# Mutating a minibinder against a fungal deaminase domain protein

The target is a CMP/dCMP-type deaminase domain-containing protein from Eurotiomycetidae; the sequence may be just one domain of it.

Target sequence: MHNKRPFAALLLAPDNTTVLLTHLSISHVRHAETQLARLAAEHYSESYLWRCTLVSTWEPCAMCARTIYWANIGRLVYAASEKELMRLTGEGNAENVVLDLPCRVVFGEGKREVEVLGPVVEGGW

The binding site is a largely nonpolar face of strands, bordered by loops and a helix. A 91-residue minibinder meets it mainly with its first and third helices.

Starting binder: GSSLAERVVILAKLIDLFVEVAKEAVKENGFSDSQKRRLRKQFEEAAEELEKARRKDDDEDVIRRAQRLFTSLLRTILQLIDENDEERRRQ

A model of the two together, with the target as the first chain:
Amino acid sequence: MHNKRPFAALLLAPDNTTVLLTHLSISHVRHAETQLARLAAEHYSESYLWRCTLVSTWEPCAMCARTIYWANIGRLVYAASEKELMRLTGEGNAENVVLDLPCRVVFGEGKREVEVLGPVVEGGW
Amino acid sequence: GSSLAERVVILAKLIDLFVEVAKEAVKENGFSDSQKRRLRKQFEEAAEELEKARRKDDDEDVIRRAQRLFTSLLRTILQLIDENDEERRRQ
């Protein structure tokens, strides 16, 4: 059986109110942040994006985190992590493993300090 | 870092996003009318408490209630998905 997890993300302007871009997906989800970050980089300067916030329902995977960093988006907010999902669903450790590096580890490899707020559901504000 | 007031504004946007996620989860998973009512009721109850905190201008209480709202909605959505998955496995 195949349950799909809902995913949504948006890019906020520096006013934290104006929505610049939105992505909503149920089916193919894990790379929507990458698509959003690439589109952001095509339309906005790096200096502007440094003042923007990407808001996501899930913690981005390691690849998406690298793309967010590359685009120079200065803040990430996410509601839930893989750890929180496992706890809420009662799913055990996936045997075939490939757990992504936490996004904070990916961002920490760079010199720029992306601000990360999350997981909201675990009190990571 | 972000101020408390900035976090409240961003949290409001995250709530809006989560409402859209919930609508898509309903559509994709085919929740029953009973399941939809459970989800709507939880959202409405929590949203009313959140609005009360906003009217009191108590940013810390707004954040705490938003955290409870997210936790409740996420838990309910995942439970409903699991209920449908269990039903399908019995067939």
């Amino acid at each position: 059986m195949h349950n799909k997890r809902p995913f949504a993300a948006l890019l906020l302007a520096p006013d934290n109110t104006t929505v610049l871009l939105t992505h909503l997906s149920i089916s193919h989800v894990r790379h929507a942040e990458t698509q959003l970050a690439r589109l952001a980089a095509e339309h906005y300067s790096e200096s502007y994006l440094w003042r923007c916030t990407l808001v996501s329902t899930w913690e981005p995977c390691a690849m998406c985190a690298r793309t967010i960093y590359w685009a120079n988006i200065g803040r990430l907010v996410y509601a839930a992590s893989e750890k929180e999902l496992m706890r809420l669903t009662g799913e055990g450790n996936a045997e075939n493993v490939v757990l992504d590096l936490p996004c904070r580890v990916v961002f920490g490899e760079g010199k720029r300090e992306v601000e990360v707020l999350g997981p909201v559901v675990e009190g990571g504000w | 870092g972000s101020s408390l007031a900035e976090r409240v504004v961003i949290l409001a946007k995250l709530i809006d996003l989560f409402v859209e996620v919930a609508k898509e989860a309903v559509k994709e998973n085919g929740f029953s009318d009973s399941q939809k009512r459970r989800l709507r009721k939880q959202f409405e109850e929590a949203a009313e408490e959140l609005e009360k905190a906003r009217r009191k201008d108590d940013d810390e209480d707004v954040i705490r209630r938003a955290q409870r709202l997210f936790t409740s909605l996420l838990r309910t959505i995942l439970q409903l998905i699991d209920e449908n998955d269990e039903e399908r496995r019995r067939q």

All structures here are computed, and each change in binding is a model's assessment of the predicted interface rather than a measurement. Mutations always refer to the binder.

## Design 1: V21F

Binder V21, in the first helix, rests against target P6 and A8. What does a larger, aromatic side chain do here?

Result: The modelled interface improves, and V21F is kept. Phenylalanine retains target P6 and trades A8 for T57 and W58, probably filling nonpolar space beyond valine's reach.

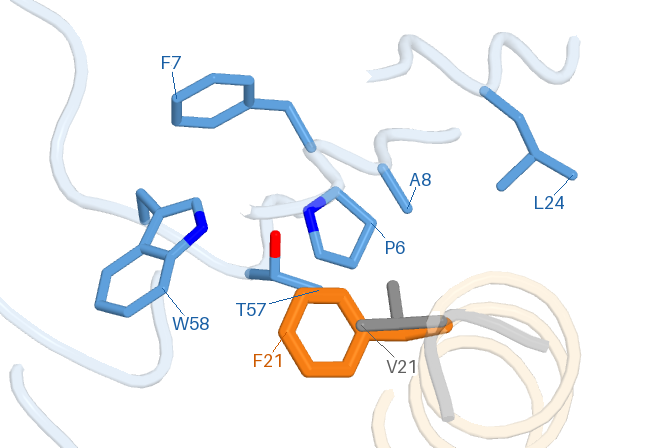
V21F near target P6, A8, T57 and W58, with the old side chain gray, the new one orange and target residues blue. Each close-up shows one of several predicted models, with close polar atoms joined by dashes; only those that persist from model to model count as bonds in the text.

## Design 2: K36R

Binder K36, in the second helix, has no steady target contact. Does arginine change anything?

Result: Predicted binding holds about level, and K36 stays. Arginine preserves the charge and likewise finds no partner.

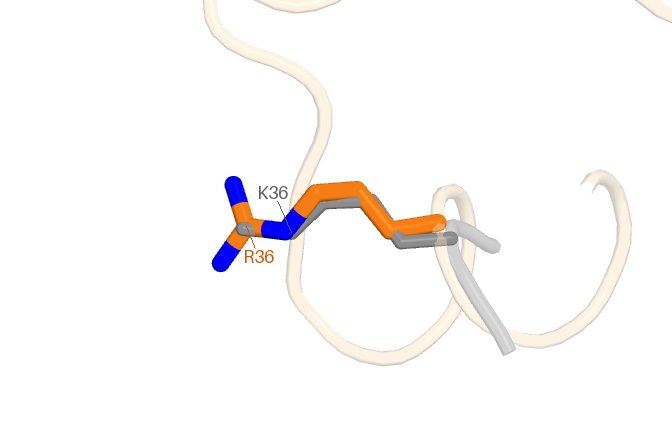
K36R, with no target residue close enough to draw.

## Design 3: V9N + A66L + Q67R

Binder V9 lies against target N16 and binder Q67 against target V120, while A66 makes no lasting contact. How do the three mutations fare?

Result: The combination is predicted to weaken binding and is dropped. Binder R67 meets target G123, but N9 only grazes the target, and binder S2 loses its hydrogen bonds to target E115. Those losses may matter, though no mutation is isolated.

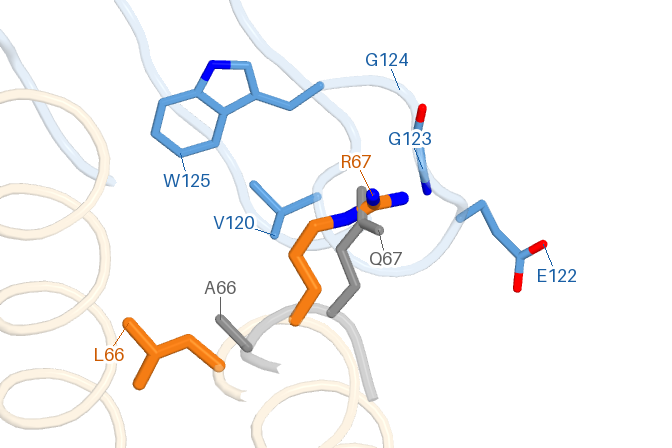
Q67R and A66L, with target V120, G123 and W125.

## Design 4: F21L + Q67R + F70L

Binder F21 touches target P6, T57 and W58; binder Q67 and F70 both touch target V120. What follows from two leucines and an arginine?

Result: Binding is predicted to strengthen, and all three carry forward. Binder L21 sits against target P6 and F7, while L70 scarcely reaches the target. Binder R67 hydrogen-bonds to the target V120 backbone and lies along G123 and W125. That anchor could explain the gain, but Q67R also appears in design 3, so its context seems important.

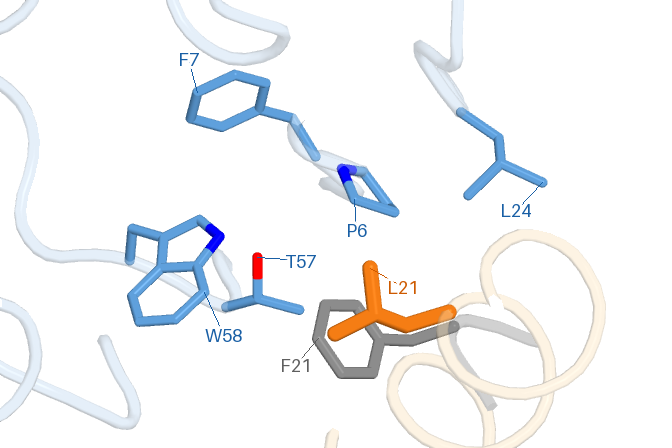
F21L, with target P6, F7, T57 and W58.

## Design 5: S2N

Binder S2, in the opening loop, hydrogen-bonds to target E115, including through backbone. Can asparagine do the same?

Result: The modelled interface deteriorates, so S2 stays. Asparagine merely brushes target E115, and a new salt bridge from binder E6 to target R75 does not compensate. Serine's short hydroxyl side chain probably fits the bonding geometry better.

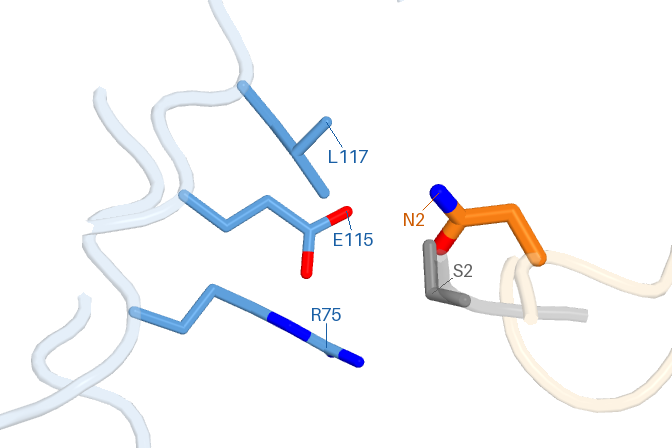
S2N, with target R75, E115 and L117.

## Design 6: R7W + R67D + D85M

Binder R7 lies on target L117 and W125, R67 grips the target's V120–W125 loop, and D85 grazes target M1. What happens when all three charged residues are replaced?

Result: Predicted binding weakens sharply, and the set is discarded. Binder W7 contacts target V77 and L117, and M85 has no steady partner. Binder D67 bonds to the backbone of target E122 and G123 instead of V120. Both positions 7 and 67 lose target W125, a plausible shared cause.

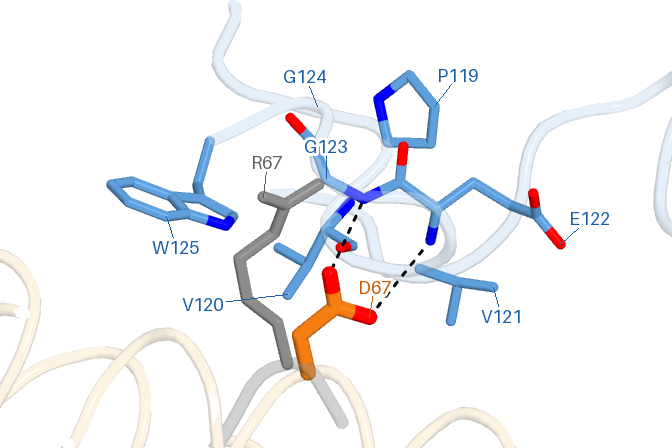
R67D beside the target loop from P119 to W125.

## Design 7: E6T

Binder E6 only skims target N16 and R75. Does a small, neutral threonine matter here?

Result: The modelled interface improves, making this the best design so far. Threonine has equally little contact, but binder S2 gains a hydrogen bond to target R75, so the benefit may be indirect.

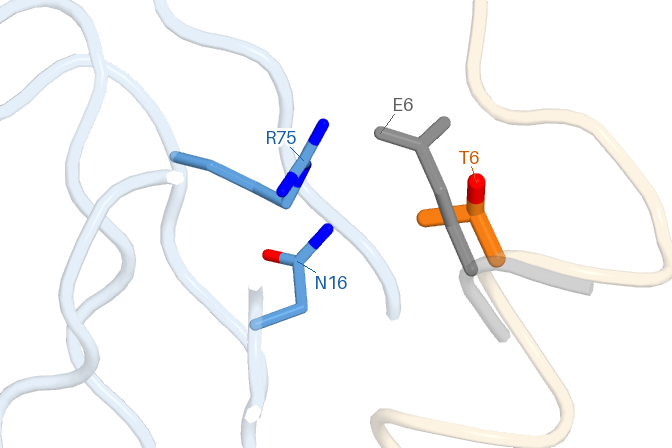
E6T, with target N16 and R75.

## Design 8: A66L

Binder A66, in the third helix, makes no lasting target contact. What does leucine do alone?

Result: The modelled interface is essentially unchanged, and A66 remains. Leucine also stays clear of the target, suggesting that it was not the problem in design 3.

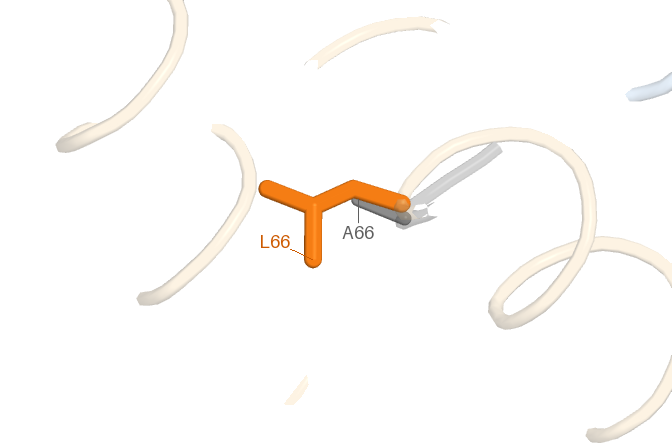
A66L, with no target residue within drawing range.

## Design 9: I77N

Binder I77, in the third helix, has no steady target partner. How does polar asparagine fare?

Result: The modelled interface deteriorates greatly, so I77 stays. Asparagine just grazes target P6, which does not explain the drop. Isoleucine may support the binder's own helix packing.

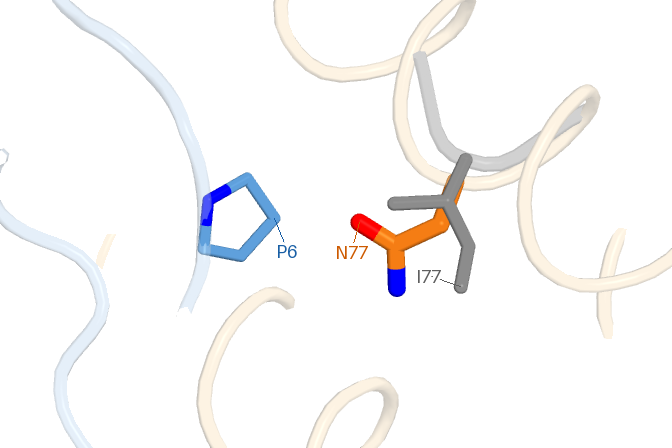
I77N near target P6.

## Design 10: D61G + T71V + I81Q

Binder D61 has no lasting target contact, T71 touches target V121, and I81 touches target P6. What is their combined effect?

Result: They are predicted to weaken binding, and none is kept. Binder V71 retains its contact, but Q81 loosens from target P6 and R67 loses target W125. Reduced packing may contribute, as may glycine's poor support for helices.

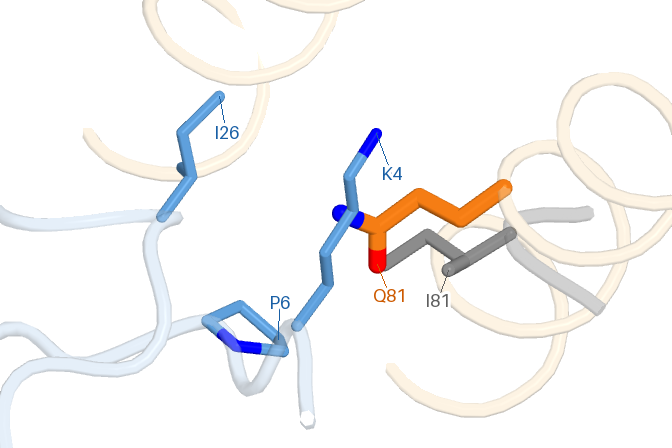
I81Q, with target K4, P6 and I26.

## Design 11: L4E + A25V + I81Q

Binder L4 has no steady target partner, A25 brushes target P6, and I81 rests on that proline. How does this trio compare?

Result: The modelled interface deteriorates, and the trio is dropped. Binder V25 and Q81 both sit against target P6, so contacts offer no explanation. Replacing two hydrophobic residues with polar ones may be the cost.

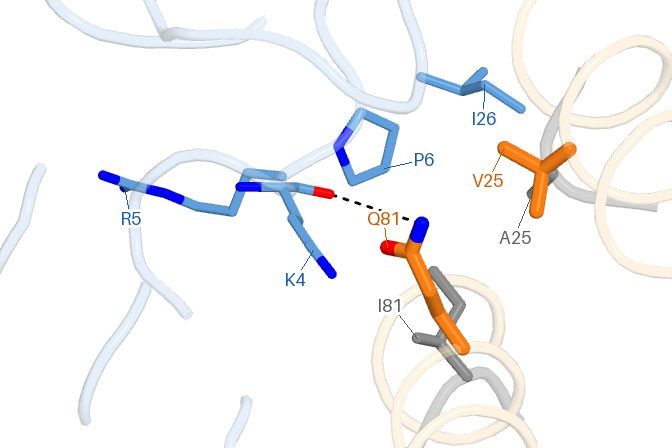
I81Q and A25V, with target K4, P6 and I26.

## Design 12: R67K

Binder R67 lies against target V120 and W125 and hydrogen-bonds to the V120 backbone. Is lysine equivalent?

Result: Lysine is predicted to weaken binding, so R67 stays. Charge and packing survive, but the hydrogen bond disappears, suggesting that arginine's guanidinium group supplies useful reach and geometry.

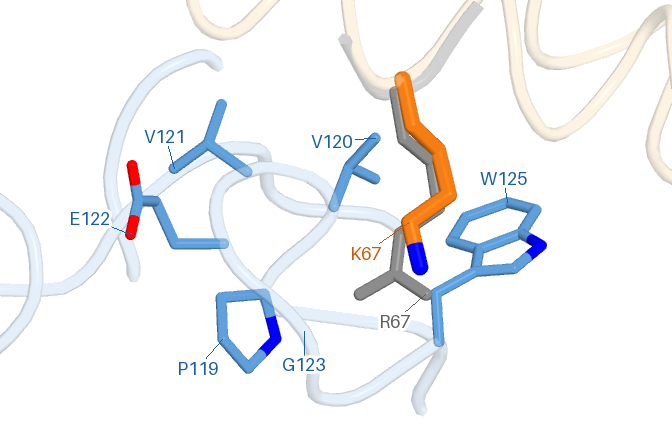
R67K, with target V120, V121 and W125.

## Design 13: L11I + F18R + E20K

In the first helix, binder L11 touches target V120, F18 touches target T57 and A79, and E20 touches target L24. What do an isoleucine and two positive charges do?

Result: Predicted binding falls steeply, and all three are rejected. Binder I11 and K20 keep their partners, while R18 exchanges its packing for a hydrogen bond to the target T57 backbone. Putting a charge where a ring fitted is the likeliest cause, though it is not tested alone.

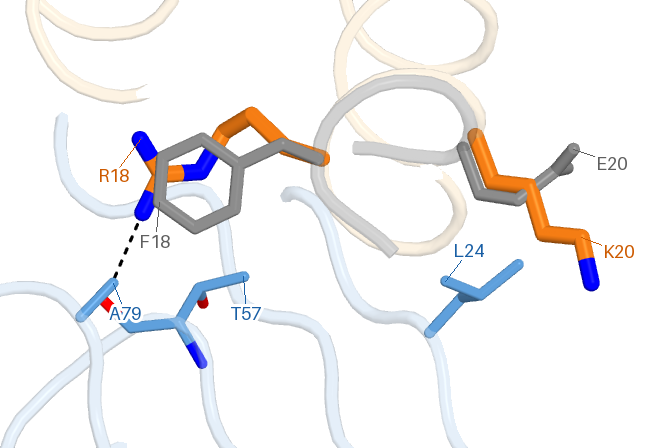
F18R and E20K, with target L24, T57 and A79.

## Design 14: A25V + L73T + L78M

Binder A25 brushes target P6, L73 has no steady target contact, and L78 lies against target L85, L88 and T89. How does this set perform?

Result: The modelled interface improves, and all three join the best design so far. Binder V25 and M78 both contact target P6; M78 keeps L85 and T89 but gives up L88. Binder T73 remains off the target. Fuller nonpolar cover of the proline may help, though credit cannot be divided and A25V also appears in design 11.

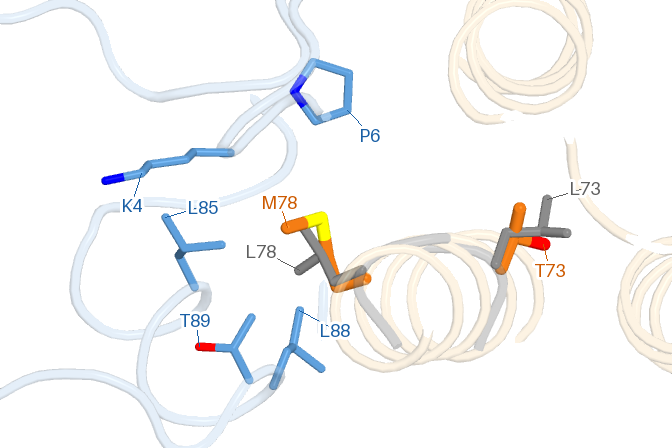
L78M and L73T, with target P6, L85, L88 and T89.

## Design 15: G1S + T71V + I77N

Binder G1 grazes target E115 and binder I77 grazes target P6. Binder T71 touches target V121 and hydrogen-bonds to the E122 backbone. What happens when all three change?

Result: The set is predicted to weaken binding greatly and is discarded. Binder V71 adds contact with target L88 but loses the hydrogen bond, and N77 has no steady partner. Given design 9, I77N could account for much of the decline.

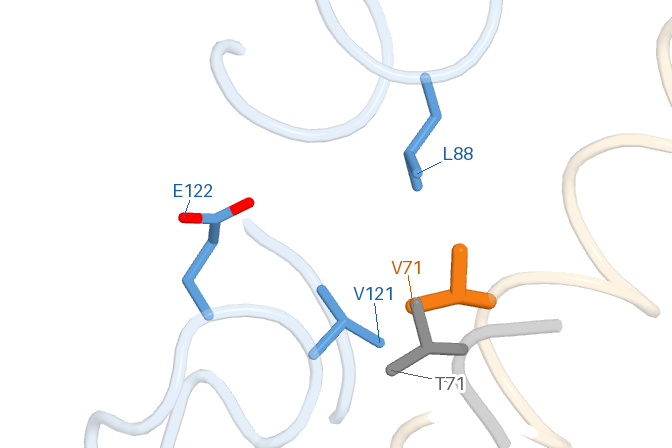
T71V, with target L88, V121 and E122.

## Design 16: E28S

Binder E28 leans on target I26. Does a shorter side chain suffice?

Result: The modelled interface deteriorates, and E28 is retained. Serine hardly reaches target I26, suggesting that glutamate's carbon stem provides useful packing.

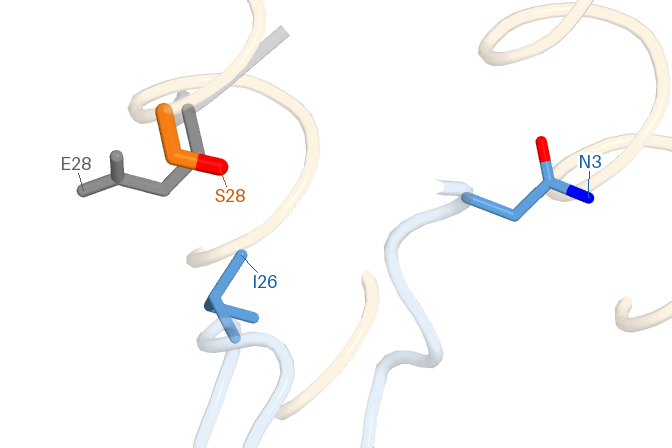
E28S, with target N3 and I26.

## Design 17: K27R + E28Q + I81Q

Binder K27 has no lasting target contact, E28 touches target I26, and I81 touches target P6. How do these substitutions fare?

Result: Predicted binding drops markedly, and none is adopted. Binder Q28 keeps target I26, but Q81 only skims target P6 and binder M78 loses it. Uncovering the proline may contribute. Every design containing I81Q fares worse, although none isolates it.

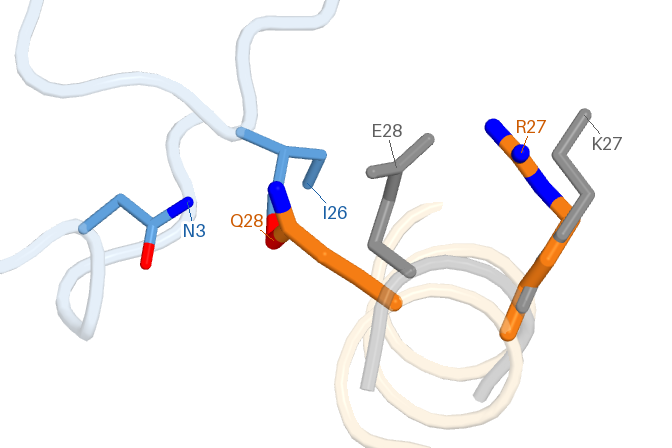
E28Q and K27R, with target N3 and I26.

## The best design overall

Design 14 is the best, with a confidently modelled interface and far stronger predicted binding than the start. It carries E6T + V21L + A25V + Q67R + F70L + L73T + L78M.

Final binder: GSSLATRVVILAKLIDLFVELAKEVVKENGFSDSQKRRLRKQFEEAAEELEKARRKDDDEDVIRRARRLLTSTLRTIMQLIDENDEERRRQ

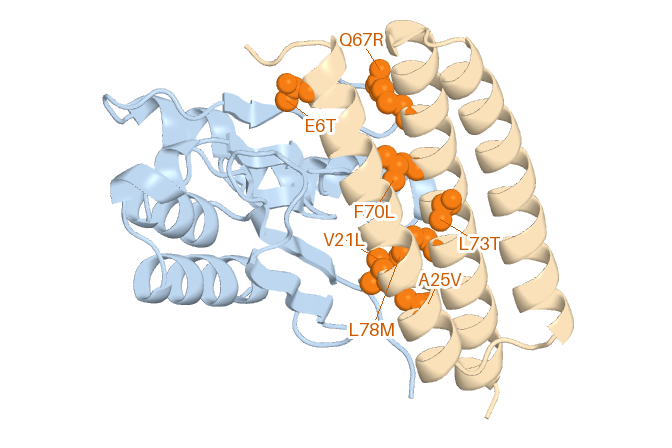
The final complex, with the target pale blue, the binder pale orange and side chains that differ from the start as orange spheres.

## What this target wants from a binder

The predictions favor a hydrophobic center. Binder I10, L11, L14, L17 and F18 cover the target's strands and neighboring loops, while L74 and M78 meet its helix. Binder L21, V25, M78 and I81 surround target P6. Much of this rests on contacts and combined mutations rather than single tests.

At the edges, the models favor serine at binder position 2 for bonding to target R75 and E115, threonine over glutamate at 6, a side chain long enough at 28 to reach target I26, and arginine at 67 for the target V120 backbone.

They disfavor asparagine at binder positions 2 and 77, lysine at 67, serine at 28 and, less certainly, arginine at 18 or glutamine at 81. The swaps tried at 36 and 66 make little predicted difference, but position 77 shows that a residue can matter with almost no target contact.